# Engineering a nanobody against a DUF5689 protein

The target was a DUF5689 domain-containing protein from *Paludibacter*.

Target sequence: MKQKFVMGLMLLSVLLLSSCQKDTWRQGTLDYKFTPTTSRTGYFEERQVAYPEDISITGYANQINDFSFLGSVVEVTGDLVAGDVIRGLVIDIDGLEPYTFSNIPVYKNGEVITIADSRNNVAFYNFMMNAFNHMRNTGKQDIIVSAYLQDRYGYAVPGARVEVNIYNDLDVNVND

Starting nanobody sequence: EVQLVESGGGLVQAGGSLRLSCVASGINYPLPFEAWYRQPPGNERDWVATINGDYPKEADSVKGRFTVSRDNAKNTLYLQMNSLEPEDTATYYCWDTINGIWGQGTLVTVSS

Predicted starting complex, target first:
């Protein structure tokens, strides 16, 4: 009689401890830093692959259970000279229709240009939201950025280091 | 002046195949990113496939049936369309991001 009661209590205690394991939502980020150099034709491209494990979160956690998109900003900078134009910029994420940009003029040497901000661009918001939904379903985010850099005379700008930075904010479900 | 000219459209029975071509002319540099779009009658233009450098990609609705490819020596983008269905009926356009231009389009009609 006592032994069966003790076994039942231990099993109940194990079940209660399992049900007390908590998860929380924390802010996380997944940032891309592309730093290609333009070719002789002014062309640049770079490919990166990210996994859910690459998401940075505040504090430490046992595992990431889920994530959802909060917002994204895209910046370009680097060896940019006033009068330069970035032409044909594409953010190409596997599983999605690529996101393309109009020509991006440079007005100041070395400026940092915000070319997309999901807070004021619904099409860009939907593109990045779908990108992170796709990442959740497939387990990776495979991304190519590419464009041409031309000067104010329309000639290629070779050998320039261009930075394309994508800053993503996520809501992340984690186990403590 | 850069121009994109599509060809290879026509009437085909369901289950048939077509190969579309898009020839780029007037360029003095390679076009590293090109795409196929289609506009069904009375509908908006839909993305079909892209090639970015050496990386082809097809939309889910045509994956396994359509294949995009490119011949850089000929400045020609291809769309191989197999197992065609009536809902593939559309005008097919090629697109170039560098110059922001569309071709004139080629009509594909798939009959039952």
């Amino acid at each position: 009689m006592k032994q069966k009661f003790v076994m039942g209590l231990m099993l109940l205690s194990v079940l209660l401890l399992s049900s007390c394991q908590k998860d929380t939502w924390r802010q996380g980020t997944l940032d891309y830093k592309f730093t290609p150099t333009t070719s002789r034709t002014g062309y640049f491209e770079e490919r990166q692959v990210a996994y859910p494990e690459d998401i940075s979160i505040t504090g430490y956690a046992n595992q990431i259970n889920d994530f959802s998109f909060l917002g994204s900003v895209v910046e370009v900078t680097g060896d940019l000279v006033a009068g330069d134009v970035i032409r044909g910029l594409v953010i190409d994420i596997d599983g999605l229709e690529p996101y393309t940009f109009s020509n991006i003029p440079v007005y100041k040497n070395g400026e940092v240009i915000t070319i997309a901000d999901s807070r004021n661009n619904v099409a860009f918001y939907n593109f990045m939201m779908n990108a992170f939904n796709h990442m959740r379903n497939t387990g990776k985010q495979d991304i190519i950025v590419s464009a041409y850099l031309q000067d104010r005379y329309g000639y290629a700008v070779p050998g320039a280091r261009v930075e394309v930075n994508i800053y993503n904010d996520l809501d992340v479900n984690v186990n403590d | 002046e850069v121009q994109l000219v599509e060809s290879g459209g026509g009437l085909v029975q369901a289950g048939g195949s077509l190969r579309l071509s898009c020839v780029a002319s007037g360029i003095n540099y390679p076009l590293p990113f090109e795409a196929w779009y289609r506009q069904p009658p009375g509908n908006e233009r839909d993305w079909v496939a892209t090639i970015n450098g050496d990386y082809p990609k097809e939309a889910d609705s045509v994956k396994g049936r359509f294949t995009v490819s490119r011949d850089n020596a000929k400045n020609t983008l291809y769309l191989q369309m197999n197992s065609l269905e009536p809902e593939d009926t559309a005008t097919y356009y090629c697109w170039d991001t560098i110059n922001g231009i569309w071709g004139q389009g080629t009509l594909v009609t798939v009959s039952s």

Every structure and effect on binding described here was computed, not measured.

## 1. K57L/I98L

With K57L/I98L in place, the binder was predicted to fall far short of the starting sequence, which remained the working design. Binder K57 had formed a salt bridge with target D92 and hydrogen bonds to the backbone of target I93 and L96. Binder I98, in CDR3, had rested against target R87 and Y148. Leucine cannot reproduce lysine's polar bonds, a plausible cost, but the candidate could not be placed reliably on the target.

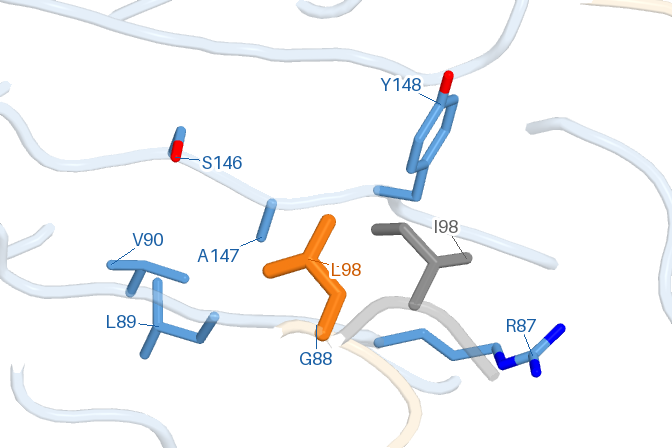
I98L overlaid on the earlier pose, with the old side chain gray, the new one orange and target residues, including R87 and Y148, blue. The close-ups each come from a single predicted structure, whose polar contacts are dashed; some don't hold up in repeat predictions, and the text doesn't count them.

## 2. P32A/N52Q

Once the binder acquired P32A/N52Q, the modelled complex was much less stable. Binder P32 had touched target Y43 and Y148, while binder N52 had hydrogen-bonded to target D92 and S146. No dependable pose emerged, so lost proline packing and an overlong amide were only possible explanations.

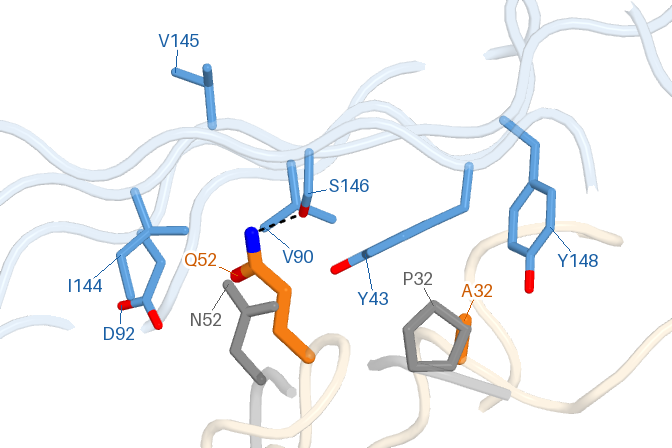
P32A/N52Q beside target Y43, D92, S146 and Y148.

## 3. P30Q/N52R

P30Q/N52R appeared strongly unfavorable to predicted binding. Binder P30 had made a backbone hydrogen bond to target Y148, perhaps helped by proline's rigidity. Arginine at binder position 52 might have paired with target D92, but could have been too long for the site. The candidate's orientation was too uncertain to tell.

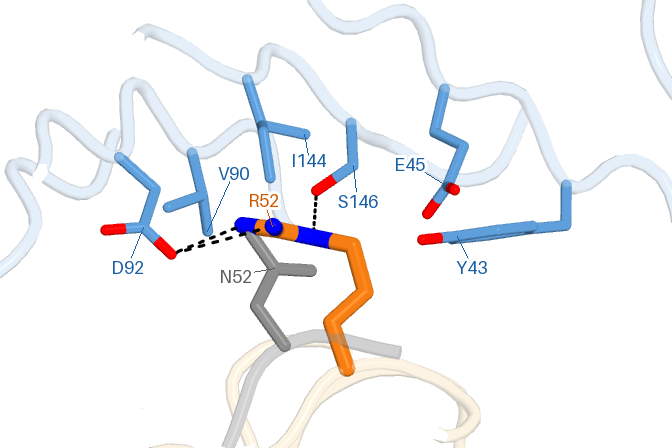
N52R near target V90, D92 and S146.

## 4. N52I/Y55R

Carrying N52I/Y55R, the binder was predicted to outperform the working design by a wide margin. In CDR2, I52 traded asparagine's hydrogen bonds for packing against target V90, D92 and P98. Binder Y55 had lain against target R47 and I144; arginine kept the I144 contact and added salt bridges to target E45 and D92.

Matching a hydrophobic patch and neighboring acids probably outweighed the losses, which included binder I98's backbone bond to target R87. Both replacements were carried forward, their separate contributions unknown.

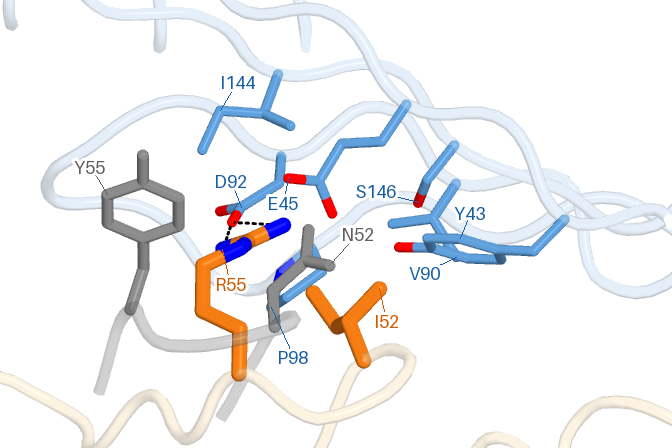
N52I/Y55R among target E45, V90, D92, P98 and I144.

## 5. T50I/I52K

After the binder took on T50I/I52K, the complex was expected to be far less stable. Both original side chains had contacted target P98. Lysine may have forced a charge against hydrophobic target V90, or isoleucine may have crowded the proline, but no trustworthy pose was available to check.

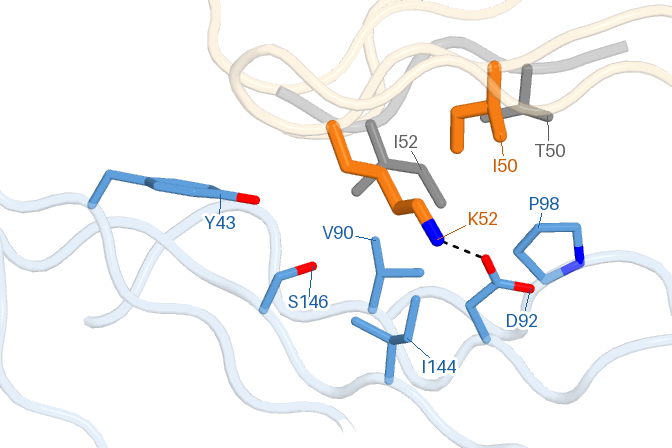
T50I/I52K beside target V90, D92 and P98.

## 6. L31S/I98R

Placed in the working design, L31S/I98R seemed highly detrimental to computed binding. Neither residue at binder position 31 touched the target consistently. Binder I98 had grazed target R87, G88 and N103, whereas arginine brushed only R87, and binder T97 lost contact with target T100. Repulsion between the arginines was conceivable, though these faint contacts hardly explained so large a drop.

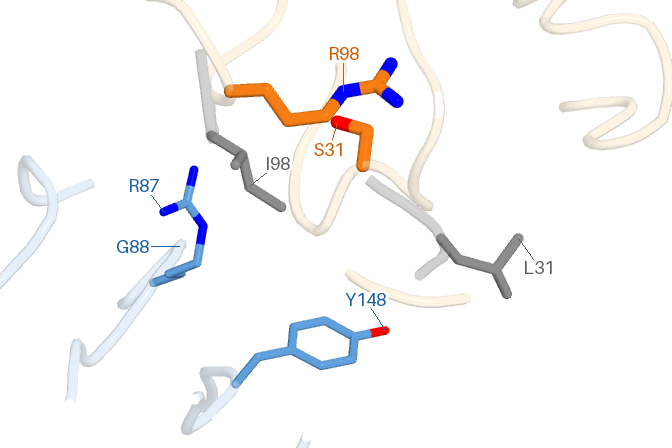
L31S/I98R near target R87, G88 and Y148.

## 7. G53Y/R55L

With G53Y/R55L, the binder greatly underperformed the working design in the prediction. Binder G53 had only skimmed target Y43 and Y148, and the new ring could not be located with confidence. Leucine could not retain binder R55's salt bridges to target E45 and D92, a likely penalty.

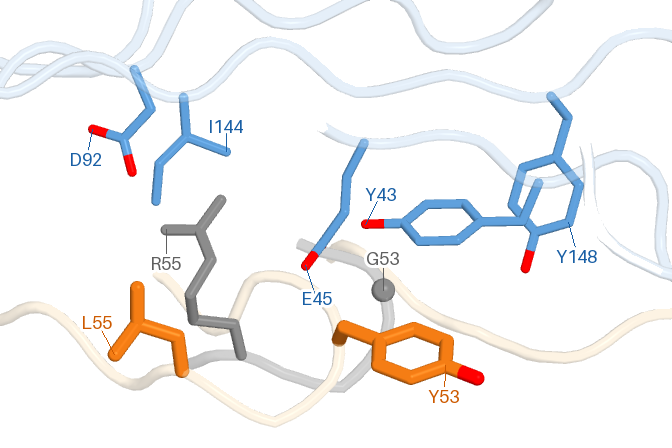
G53Y/R55L among target Y43, E45, D92 and Y148.

## 8. G53Y/T97V

When the binder acquired G53Y/T97V, the predicted complex became much more stable. Where glycine had offered no side chain, binder Y53 packed against target Y43, S146, A147 and Y148 and hydrogen-bonded to the backbone of target G88. Binder V97 kept threonine's contact with target T100, while binder P30 and L31 gained contacts with target T41 and Y43, respectively.

Both replacements entered the working design. Filling space beside the target's tyrosines was the likeliest benefit, although valine may have contributed. The result also suggested that R55L had been the liability in candidate 7.

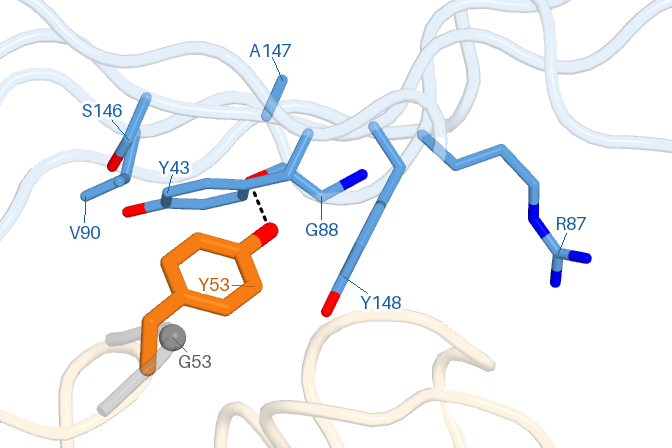
G53Y beside target Y43, G88, S146, A147 and Y148.

## 9. F33L/T50V

F33L/T50V appeared unfavorable to modelled binding. Binder F33 had covered target G88, V90 and T100; the smaller leucine reached only the first two. Binder V50 met target P98 more fully than threonine had, but binder P30 and L31 lost packing against target T41, Y148 and Y43. The aromatic ring may have helped seat CDR1.

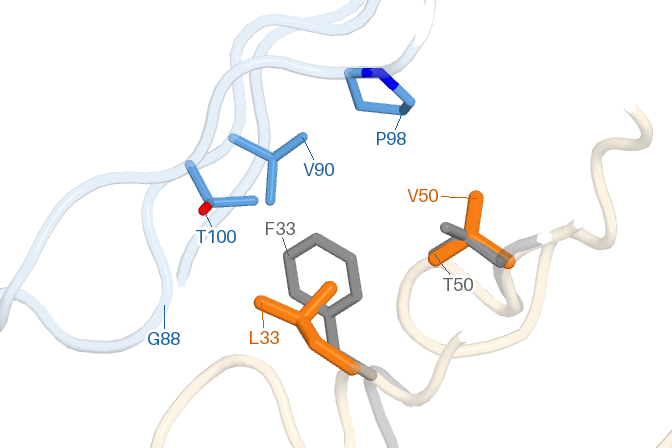
F33L/T50V near target G88, V90, P98 and T100.

## 10. L31S/I98R

With L31S/I98R in the updated working design, the binder was predicted to perform far worse. By now, binder L31 packed against target Y43 and made a backbone hydrogen bond to target Y148, which binder I98 also touched. No reliable pose resulted, but two setbacks for this pair suggested that at least one position preferred a hydrophobic side chain.

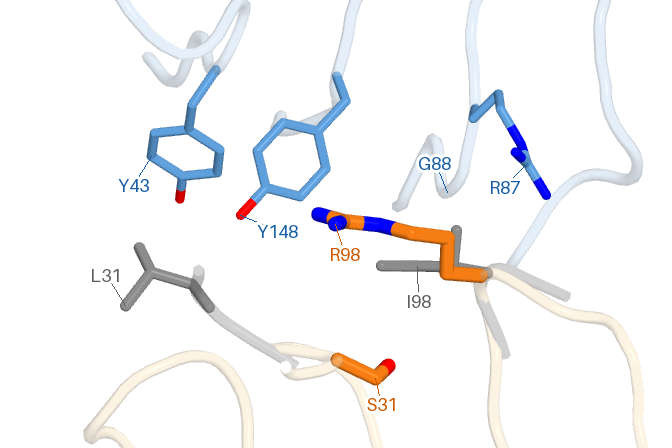
L31S/I98R overlaid on the earlier pose, near target Y43, R87 and Y148.

## 11. Y29H/I52L

Given Y29H/I52L, the binder formed a computed complex of much lower stability. Binder Y29 had hydrogen-bonded to target R87 and lain against target R87, Y148 and Q150; histidine made no lasting contact. Binder L52 kept isoleucine's partners, while binder Y53 lost its bond to target G88. The contacts pointed toward position 29, without excluding an effect of leucine's different branching.

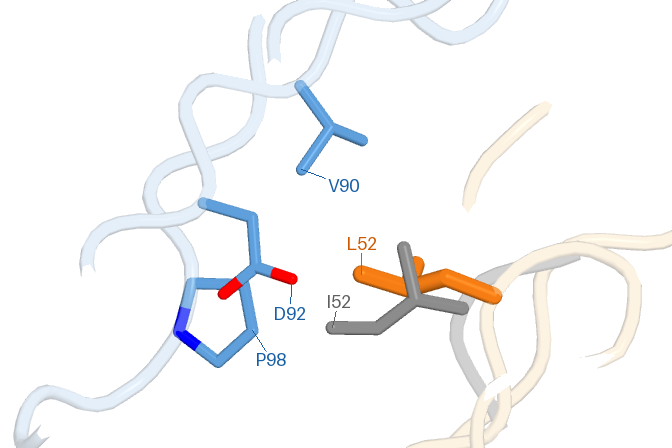
I52L beside target V90, D92 and P98.

## 12. F33W/I52P

Introducing F33W/I52P seemed to impair predicted binding severely. Both original residues had leaned on target V90. Tryptophan may have been too bulky there, and proline may have distorted CDR2, but without a credible pose the cause stayed open.

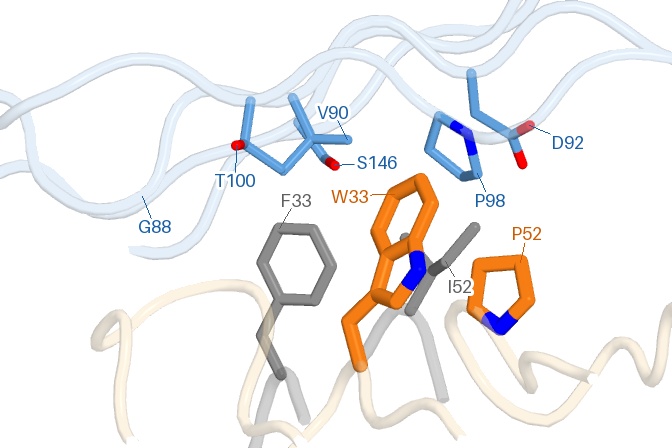
F33W/I52P among target G88, V90, D92 and P98.

## 13. F33Y/R55Y

With F33Y/R55Y in place, the binder trailed the working design badly in the calculation. Binder Y33 added hydrogen bonds to target S146 and the backbone of target A147, but binder Y53 lost its contacts with target S146 and G88, suggesting competition between the tyrosines. Binder Y55 hydrogen-bonded to target E45 but lacked both of arginine's salt bridges. The new bonds apparently did not repay these losses.

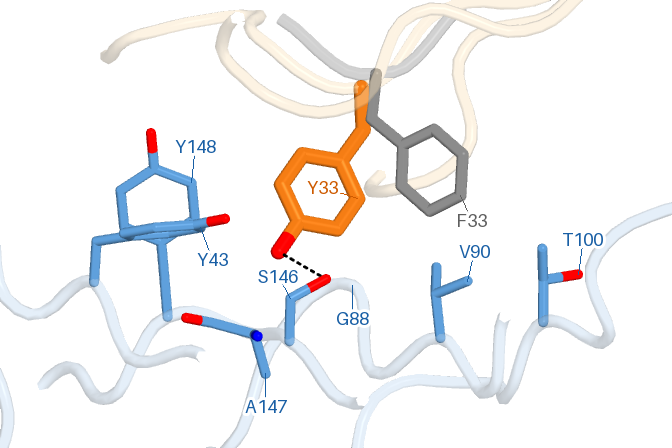
F33Y beside target Y43, G88, S146 and A147.

## 14. Y29F/L31I

Once the binder acquired Y29F/L31I, the complex was predicted to be more stable. Binder F29 gave up the hydrogen bond to target R87 but stayed against target R87, Y148 and Q150, suggesting that the ring mattered more than the hydroxyl. Binder I31 lost leucine's contact with target Y43 but retained the backbone bond to target Y148.

Binder F33 shifted from target T100 toward Y43, A147 and Y148, while binder I52 kept only target V90. Better seating of CDR1 may have explained the gain, and both replacements were kept.

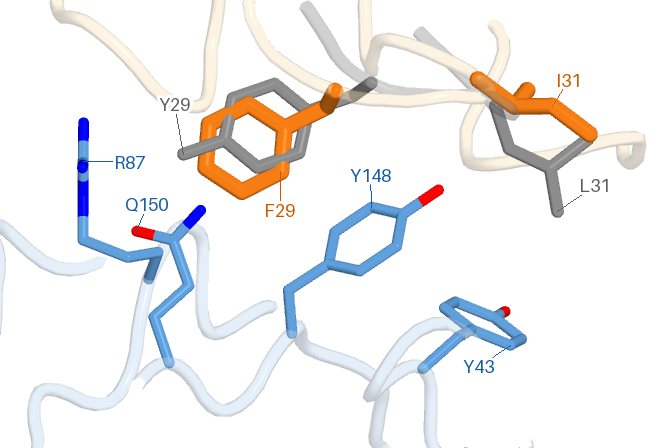
Y29F/L31I near target Y43, R87, Y148 and Q150.

## 15. I52K/Y53D

In the working design, I52K/Y53D appeared very unfavorable to predicted binding. Binder I52 had contacted target V90, and binder Y53 had covered target Y43 and Y148. Burying charges against these surfaces would probably be costly, although the candidate's placement was unresolved.

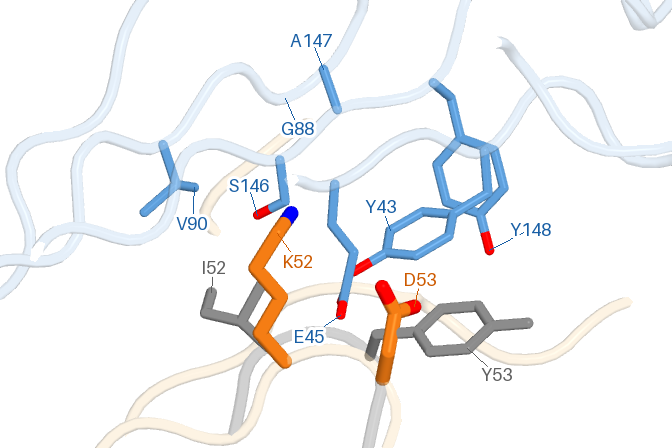
I52K/Y53D overlaid on the earlier pose, near target Y43, V90 and Y148.

## The resulting design

Candidate 14 was the best overall, with predicted binding far better than at the start. It carried Y29F/L31I/N52I/G53Y/Y55R/T97V.

Final sequence: EVQLVESGGGLVQAGGSLRLSCVASGINFPIPFEAWYRQPPGNERDWVATIIYDRPKEADSVKGRFTVSRDNAKNTLYLQMNSLEPEDTATYYCWDVINGIWGQGTLVTVSS

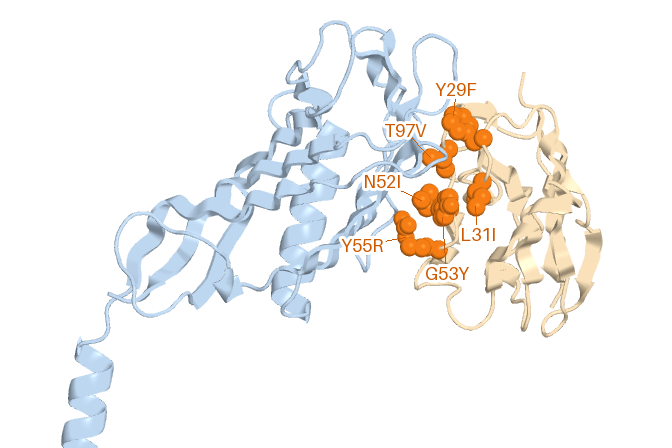
The final complex, with the target pale blue, the binder pale orange and side chains differing from the start as orange spheres.

## What this target wants from a binder

The predictions favored aromatic cover over the target strands bearing Y43, V90 and Y148, supplied by binder F29, F33 and Y53, alongside branched hydrophobic residues at binder positions 31, 52, 97 and 98. They also favored positive charge opposite the target's acids: in the final model, binder R55 paired with target E45, and binder K57 with target D92. The binder's framework residues Y37 and W47 held the target loop around E97, and binder D54 sat near the like charge of target E45, but none of these three was varied.

The predictions argued against charge at binder positions 52, 53 and 98, against removing it at 55 or 57, and against histidine at 29 or leucine, tyrosine or tryptophan at 33. Because replacements always came in pairs, each single-position preference remained an inference.